User: The target is a cyclophilin-like domain-containing protein from Dialister, and the binder is a 72-residue minibinder.

Target: MKKKWIALAALAASFALLTGCGSDTASAKSASAASAAVSAAPAKSQNKSGESAVKKSEERIIRITSGSHVIHAKLYDNAAARALWDKMPVTYSMQNLYNREMCFRMGAGSLPTKEAKDTGYKVGDISYWPPMGSLVILYSQNGEVFEQQPIGHTDDDISFFANMGTTPIIFEKSEV

Starting binder: PSFEDQVADATSIFEEMVMRAISKFLLKIKNDPNAGNPKVLESFIEILLDDLADATEDFEQRMEQAIRDLLQ

Here is the predicted structure of the unmutated complex.
Amino acid sequence: MKKKWIALAALAASFALLTGCGSDTASAKSASAASAAVSAAPAKSQNKSGESAVKKSEERIIRITSGSHVIHAKLYDNAAARALWDKMPVTYSMQNLYNREMCFRMGAGSLPTKEAKDTGYKVGDISYWPPMGSLVILYSQNGEVFEQQPIGHTDDDISFFANMGTTPIIFEKSEV
Amino acid sequence: PSFEDQVADATSIFEEMVMRAISKFLLKIKNDPNAGNPKVLESFIEILLDDLADATEDFEQRMEQAIRDLLQ
Repeated sequence: MKKKWIALAALAASFALLTGCGSDTASAKSASAASAAVSAAPAKSQNKSGESAVKKSEERIIRITSGSHVIHAKLYDNAAARALWDKMPVTYSMQNLYNREMCFRMGAGSLPTKEAKDTGYKVGDISYWPPMGSLVILYSQNGEVFEQQPIGHTDDDISFFANMGTTPIIFEKSEV
Repeated sequence: PSFEDQVADATSIFEEMVMRAISKFLLKIKNDPNAGNPKVLESFIEILLDDLADATEDFEQRMEQAIRDLLQ
């Protein structure tokens, strides 16, 4: 009983240290994704006025591409969704967790979290989990409530994610 | 994928799952007015321990697969 407590306290302390190093390592691993994000950010910033005008007059629709699969999602009208929109096009190497989500650790503080709340989700939800700054696409319902900053939603069939390992997923602005 | 890529993936997933477990535990403490009751706290700790065991099992399974792939 006490040995389990001591072992878990040591594991939690080690993980806290790894989380610090993991953030630095995630930045290093994201060198390829960071290069893509950097390229997208400069180009997006240069063209942002036109696309922002489209955002003001129309819903922001994005295209999400995973291999041969192409889906469309609507972004919510909030600061976090706008921040992600402004980074596009981006390619993230997303990991499959819990048999329910594709996940990419952008890093804590990468997106605004003003609307973050503890809530369940619907299949098709796209959200940002603030503690590690993880962008998630929720493709299967497991009943869990967790902290989510809403980003967007897709009504397209995304069940194909269930069979994927870690895969590059492209996020880009879609022409309506 | 390379063995190094599979190990990096397993490690990254493990880190994410452990932080999810810890964040869930902290939210239970924050949101439950009875969290000061030792029996309630013990139940939250048991959930945390179960979630950490799940993270460990996932990591072991991914590492076993990476090793099997390496040996082929």

Where does the binder sit?

Advisor: Its first helix lies across target strands and loops that offer nonpolar surface at Leu97, Tyr98, Trp129 and Met132, mixed with polar groups such as Gln95, Glu101 and Arg105. Every structure and binding effect here is a computed prediction, not an experimental measurement. Each mutant is made from the incumbent, the best design so far, and compared with it.

User: What comes of changing binder Thr11 to Ile and Met17 to Gln?

Advisor: Affinity is expected to stay about the same, so the starting design remains the incumbent. Both positions lie in the first helix. Position 11 has no lasting target contact with either side chain, and Gln17 rests against target Tyr98 as methionine does, though the binder shifts. That contact seems to tolerate a flexible polar chain of similar size.

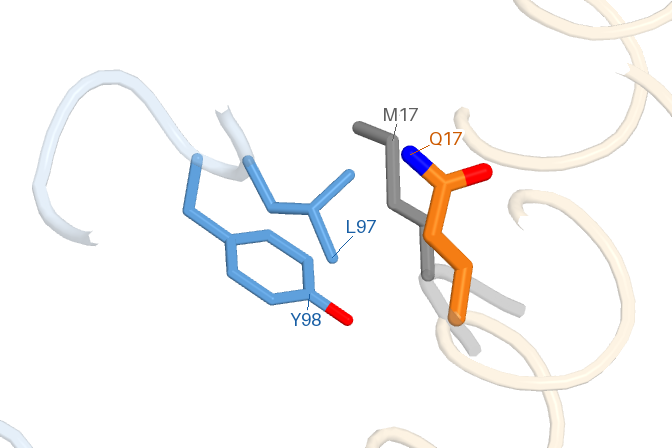
Met17 to Gln, with the old side chain gray, the new one orange, and target Leu97 and Tyr98 blue. Dashes in these pictures mark polar contacts in a single prediction; the text follows the consensus of the predictions, so the two can differ.

User: How about Glu16 to Asp with Arg20 to Tyr?

Advisor: This pair is expected to reduce affinity. Asp16 keeps the salt bridge to target Arg105 but, one carbon shorter, loses the packing on Cys103 and Trp129 and the hydrogen bond to Ser134. Tyr20 gains hydrogen bonds to target Arg100 and Glu144 while giving up the salt bridge to Glu101. The new contacts apparently fail to repay the losses.

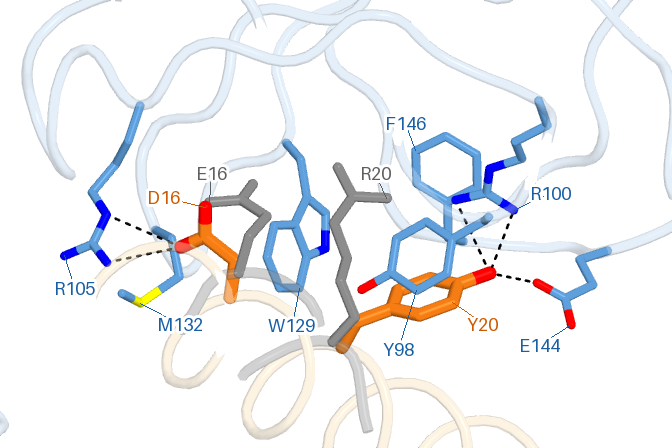
Arg20 to Tyr and Glu16 to Asp, with target Tyr98, Arg100, Arg105, Trp129 and Glu144.

User: And Glu16 to Ala with Ile45 to Thr?

Advisor: The mutant is expected to reduce affinity greatly, and it cannot be placed reliably on the target. Alanine has no carboxylate to offer target Arg105 or Ser134. That is the likelier cause, although Ile45, in the second helix without a regular target contact, could matter to the binder's fold.

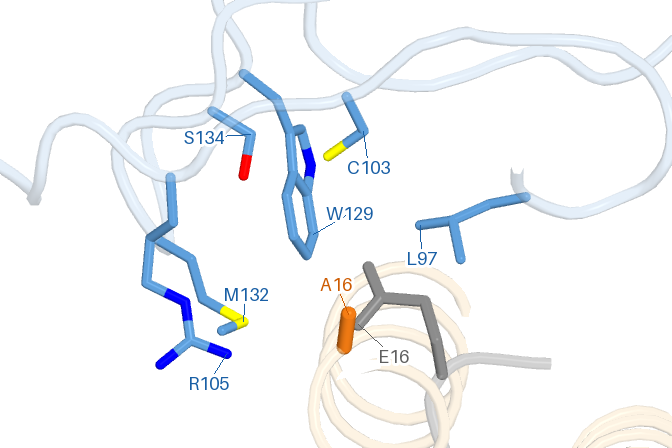
Glu16 to Ala, with target Cys103, Arg105, Trp129 and Ser134.

User: What do Glu15 to Leu and Ser23 to Gly do?

Advisor: They are expected to reduce affinity sharply. Position 15 trades a salt bridge with target Arg105 for packing on the target's helical Ser14 and Leu17, and the binder moves, losing the backbone hydrogen bond between its Ser12 and Arg105. Position 23 only grazes the target either way, but glycine may loosen the first helix.

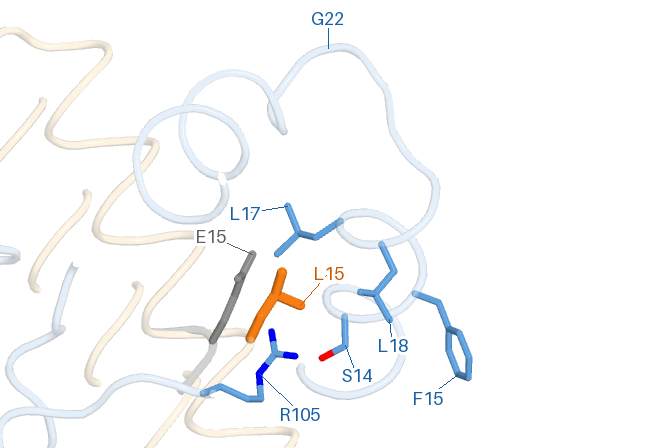
Glu15 to Leu, with target Ser14, Leu17 and Arg105.

User: What about Met17 to Ile, Val18 to Leu and Leu27 to Tyr?

Advisor: Together they are expected to reduce affinity. Ile17 still meets target Tyr98, Leu18 reaches target Ser14, and Tyr27 leaves target Asp118 for Pro131 and Glu147. In the shifted pose, however, binder Ser12 and Glu15 lose their links to target Arg105, which may outweigh those gains.

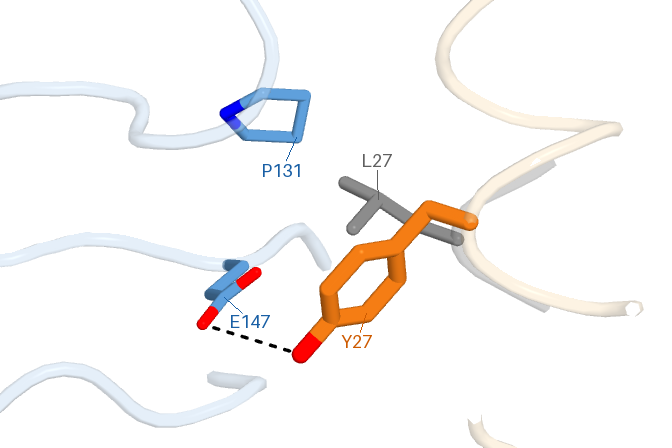
Leu27 to Tyr near target Pro131 and Glu147, with the old binder laid onto the new pose.

User: And Met19 to Leu with Arg20 to Trp?

Advisor: A large reduction in affinity is expected. Leu19 holds on to target Met132 but loses Phe15 and Trp129. Trp20 lies against target Tyr98 and Trp129 as arginine does, yet cannot form the salt bridge to Glu101. Both aromatic replacements at position 20 sacrifice that bridge, suggesting that arginine is useful despite the like charge of target Arg100 nearby.

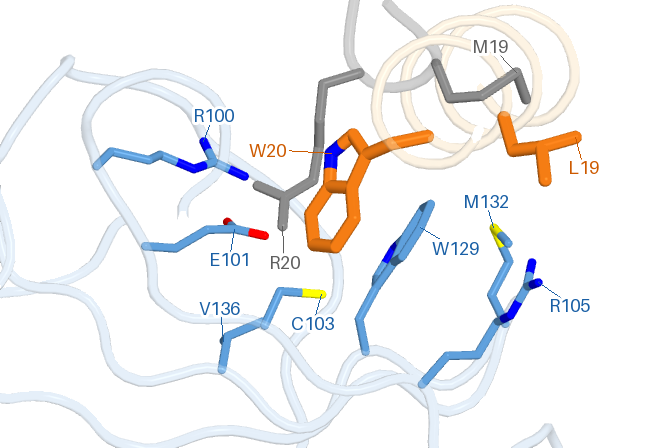
Arg20 to Trp and Met19 to Leu, with target Arg100, Glu101, Trp129 and Met132.

User: What happens with Ala8 to Gln and Ile13 to Met?

Advisor: This pair is expected to enhance affinity, and the mutant becomes the incumbent. Gln8, like alanine, has no persistent target contact, while Met13 covers the same target residues as isoleucine, Gln95 and Leu97. Elsewhere, binder Leu27 and Leu49 gain packing on target Val145 and Lys4, respectively. The contacts at the substituted positions do not explain the gain.

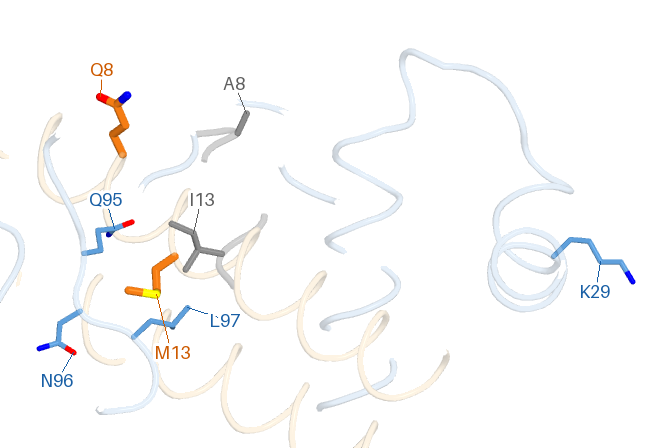
Ile13 to Met and Ala8 to Gln, with target Gln95, Asn96 and Leu97.

User: How do Glu15 to Ser, Glu16 to Leu and Leu52 to Val fare?

Advisor: They are expected to reduce affinity severely, with no dependable bound arrangement. Both carboxylates that pair with target Arg105 disappear, plausibly removing an anchor. Binder Leu52, which rests on target Ala7 from the second helix, is also shortened and may share the blame.

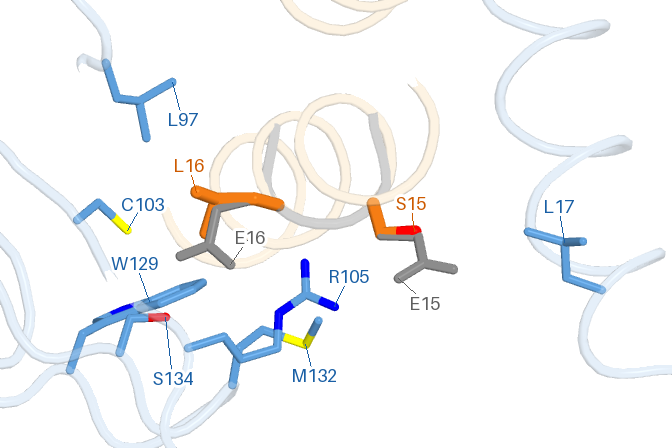
Glu16 to Leu and Glu15 to Ser, laid onto the earlier pose near target Leu17, Arg105 and Ser134.

User: What about Ser23 to Phe with Asp50 to Gly?

Advisor: These substitutions are expected to enhance affinity, and both carry forward. Where serine only brushes target Trp129 and Pro131, Phe23 packs against them, and an aromatic ring suits their nonpolar faces. Gly50 gives up the second helix's packing and salt bridge with target Lys3 at that position. The ring is the likelier source of the gain, though it is not tested alone.

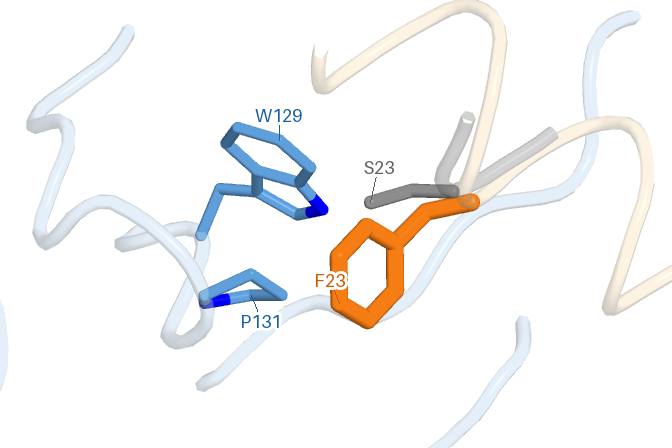
Ser23 to Phe, with target Trp129 and Pro131.

User: And Met19 to Tyr with Lys24 to Thr?

Advisor: Affinity is expected to fall steeply. Tyr19 retains target Met132 but loses Trp129, and the binder shifts. Thr24 gains a hydrogen bond to target Glu144, which lysine scarcely reaches. Since leucine at position 19 also loses Trp129, methionine's long, flexible chain may fit here better than a branch or a ring.

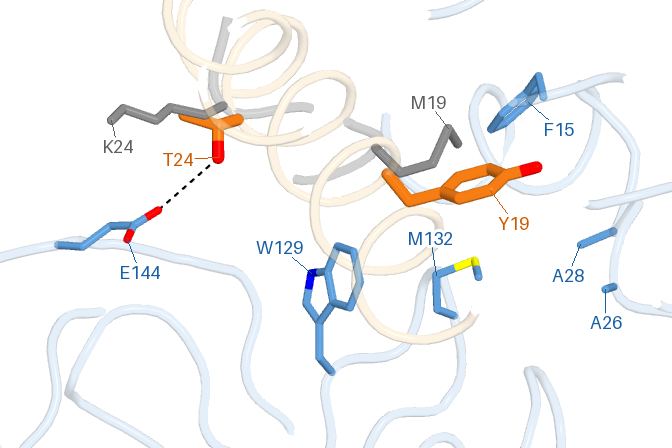
Met19 to Tyr and Lys24 to Thr, with target Trp129, Met132 and Glu144.

User: What follows from Met17 to Phe and Arg62 to Leu?

Advisor: The mutant is expected to reduce affinity greatly. Phe17 touches target Leu97 and Tyr98, as methionine does in the incumbent, and Leu62 in the second helix loses only a faint contact with target Gln95 and Asn96. These small differences leave so large an effect unexplained.

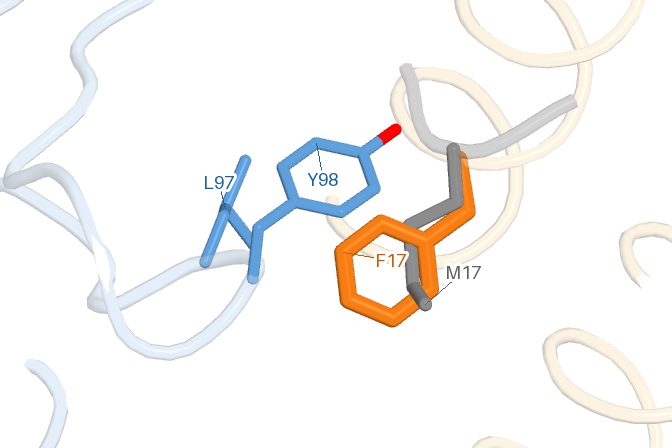
Met17 to Phe, with target Leu97 and Tyr98.

User: How about Met13 to Ile, Met17 to Leu and Gly50 to Asp?

Advisor: This combination is expected to enhance affinity and becomes the incumbent. Two substitutions restore starting residues: Ile13 keeps the packing on target Gln95 and Leu97, and Asp50 recovers the salt bridge to target Lys3. Binder Leu17 sits against target Tyr98, while binder Asp9 gains hydrogen bonds to target Gln95 and Thr166. The added polar links may help, but no single substitution can take the credit.

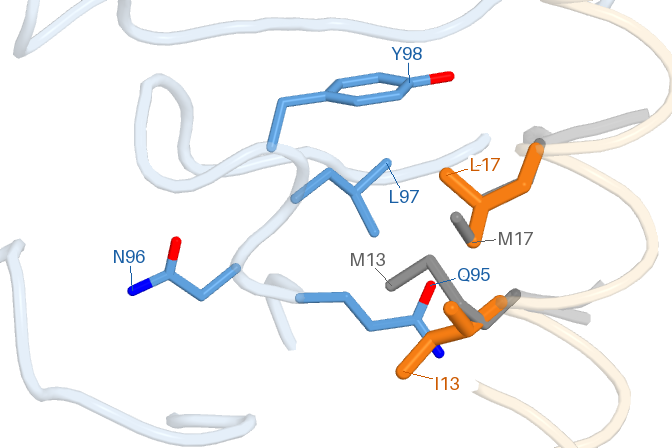
Met13 to Ile and Met17 to Leu, with target Gln95, Leu97 and Tyr98.

User: What do binder Ser12 to Glu and Leu17 to Phe do?

Advisor: They are expected to reduce affinity sharply. Glu12 keeps the backbone hydrogen bond with target Arg105 but loses serine's bond to Gln95, and binder Asp9 loses its hold on target Gln95 and Thr166. A longer, charged chain may disrupt this polar cluster. Phe17 still meets target Tyr98, but its presence in another large drop hints that the ring fits poorly.

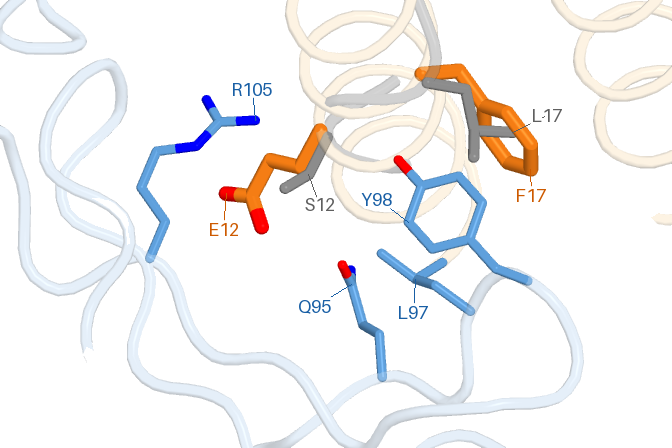
Ser12 to Glu and Leu17 to Phe, with target Gln95, Tyr98 and Arg105.

User: And Ile22 to Trp with Phe23 to Trp?

Advisor: The two are expected to reduce affinity. Trp22 stays on target Leu11 and adds a hydrogen bond to Ser14, while Trp23 keeps target Trp129 and Pro131. The contacts do not account for the decline, though two bulky neighbors may be hard to accommodate.

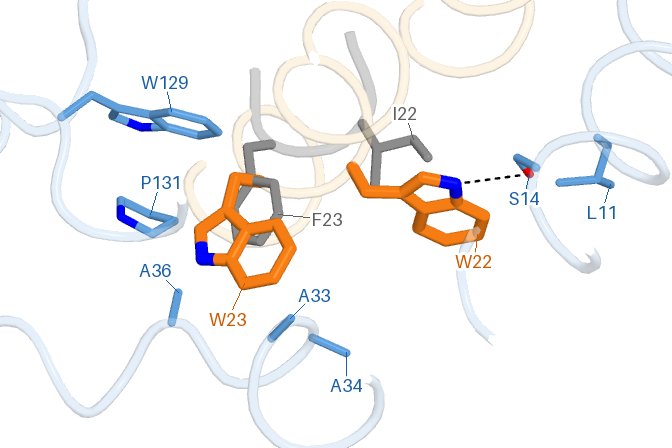
Phe23 to Trp and Ile22 to Trp, with target Leu11, Ser14, Trp129 and Pro131.

User: What about binder Leu17 to Gly and Lys24 to Arg?

Advisor: Expected affinity is greatly reduced. Arg24 gains a salt bridge to target Glu144, but Gly17 hardly reaches target Tyr98, and binder Asp9 again parts from target Gln95 and Thr166. Glycine removes packing surface and tends to destabilize helices, which probably costs more than the bridge returns.

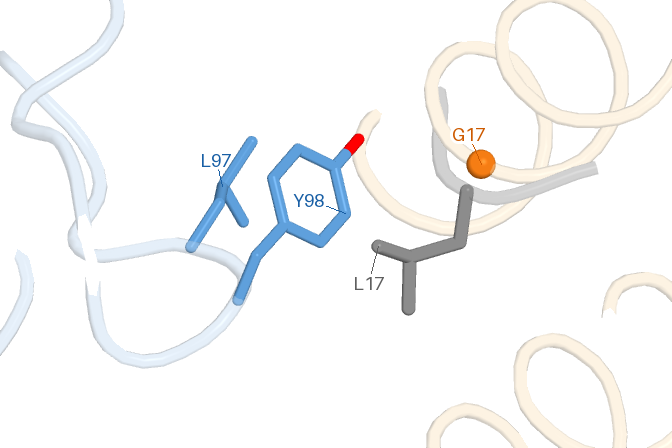
Leu17 to Gly, with target Leu97 and Tyr98.

User: How do Asp9 to Leu, Glu16 to Asp and Phe23 to Glu fare?

Advisor: They are expected to reduce affinity severely, and no trustworthy pose emerges. Leu9 cannot make aspartate's hydrogen bonds to target Gln95 and Thr166, Asp16 has less reach toward target Ser134, and Glu23 puts a charge where a ring meets target Trp129 and Pro131. Any of these could contribute.

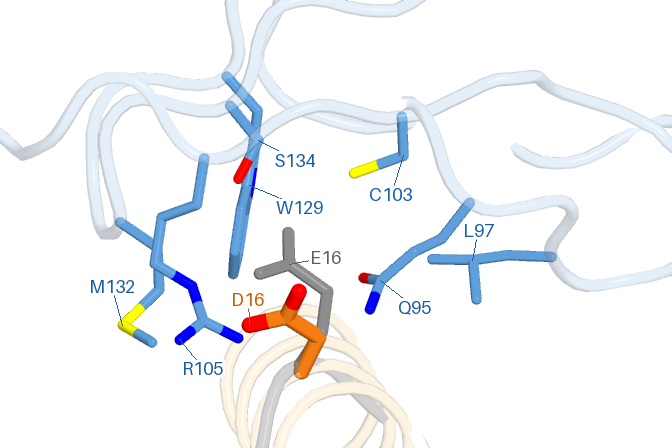
Glu16 to Asp, laid onto the earlier pose near target Cys103, Arg105 and Ser134.

User: Which design is best overall?

Advisor: It is the incumbent, which differs from the start by Ala8 to Gln, Met17 to Leu and Ser23 to Phe. Together these are expected to enhance affinity greatly, and the interface is predicted with confidence.

Final binder: PSFEDQVQDATSIFEELVMRAIFKFLLKIKNDPNAGNPKVLESFIEILLDDLADATEDFEQRMEQAIRDLLQ

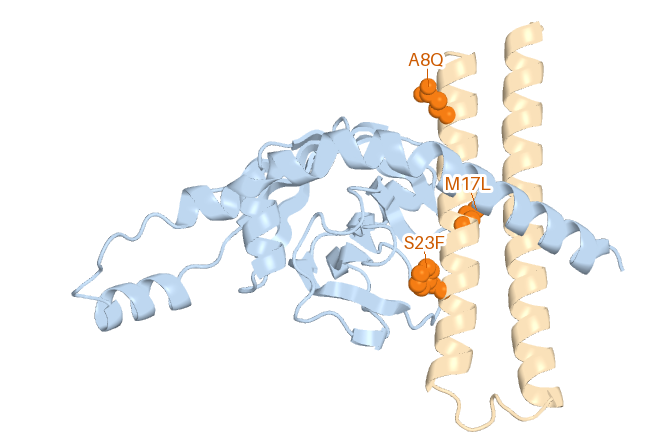
The final complex, with the target pale blue, the binder pale orange, and side chains that differ from the start as orange spheres.

User: What does this target want from a binder?

Advisor: The predictions favor a first helix that combines polar anchors with well-sized nonpolar side chains, although grouped substitutions make each preference an inference. Binder Glu15 and Glu16 pair with target Arg105, with Glu16 long enough to reach Ser134 too, and binder Arg20 pairs with target Glu101. The short polar chains of binder Asp9 and Ser12 hydrogen bond to target Gln95.

For packing, they favor isoleucine or methionine at binder position 13 against target Leu97, a medium-sized chain such as leucine at 17 against Tyr98, methionine at 19 against Met132, and phenylalanine at 23 against Trp129 and Pro131. From the second helix, Asp50 adds a salt bridge to target Lys3.

They disfavor shortening or neutralizing binder Glu16, removing the charge at 15 or 20, placing phenylalanine or glycine at 17, and pairing tryptophans at 22 and 23. An added contact elsewhere is seldom predicted to repay the loss of a first-helix anchor.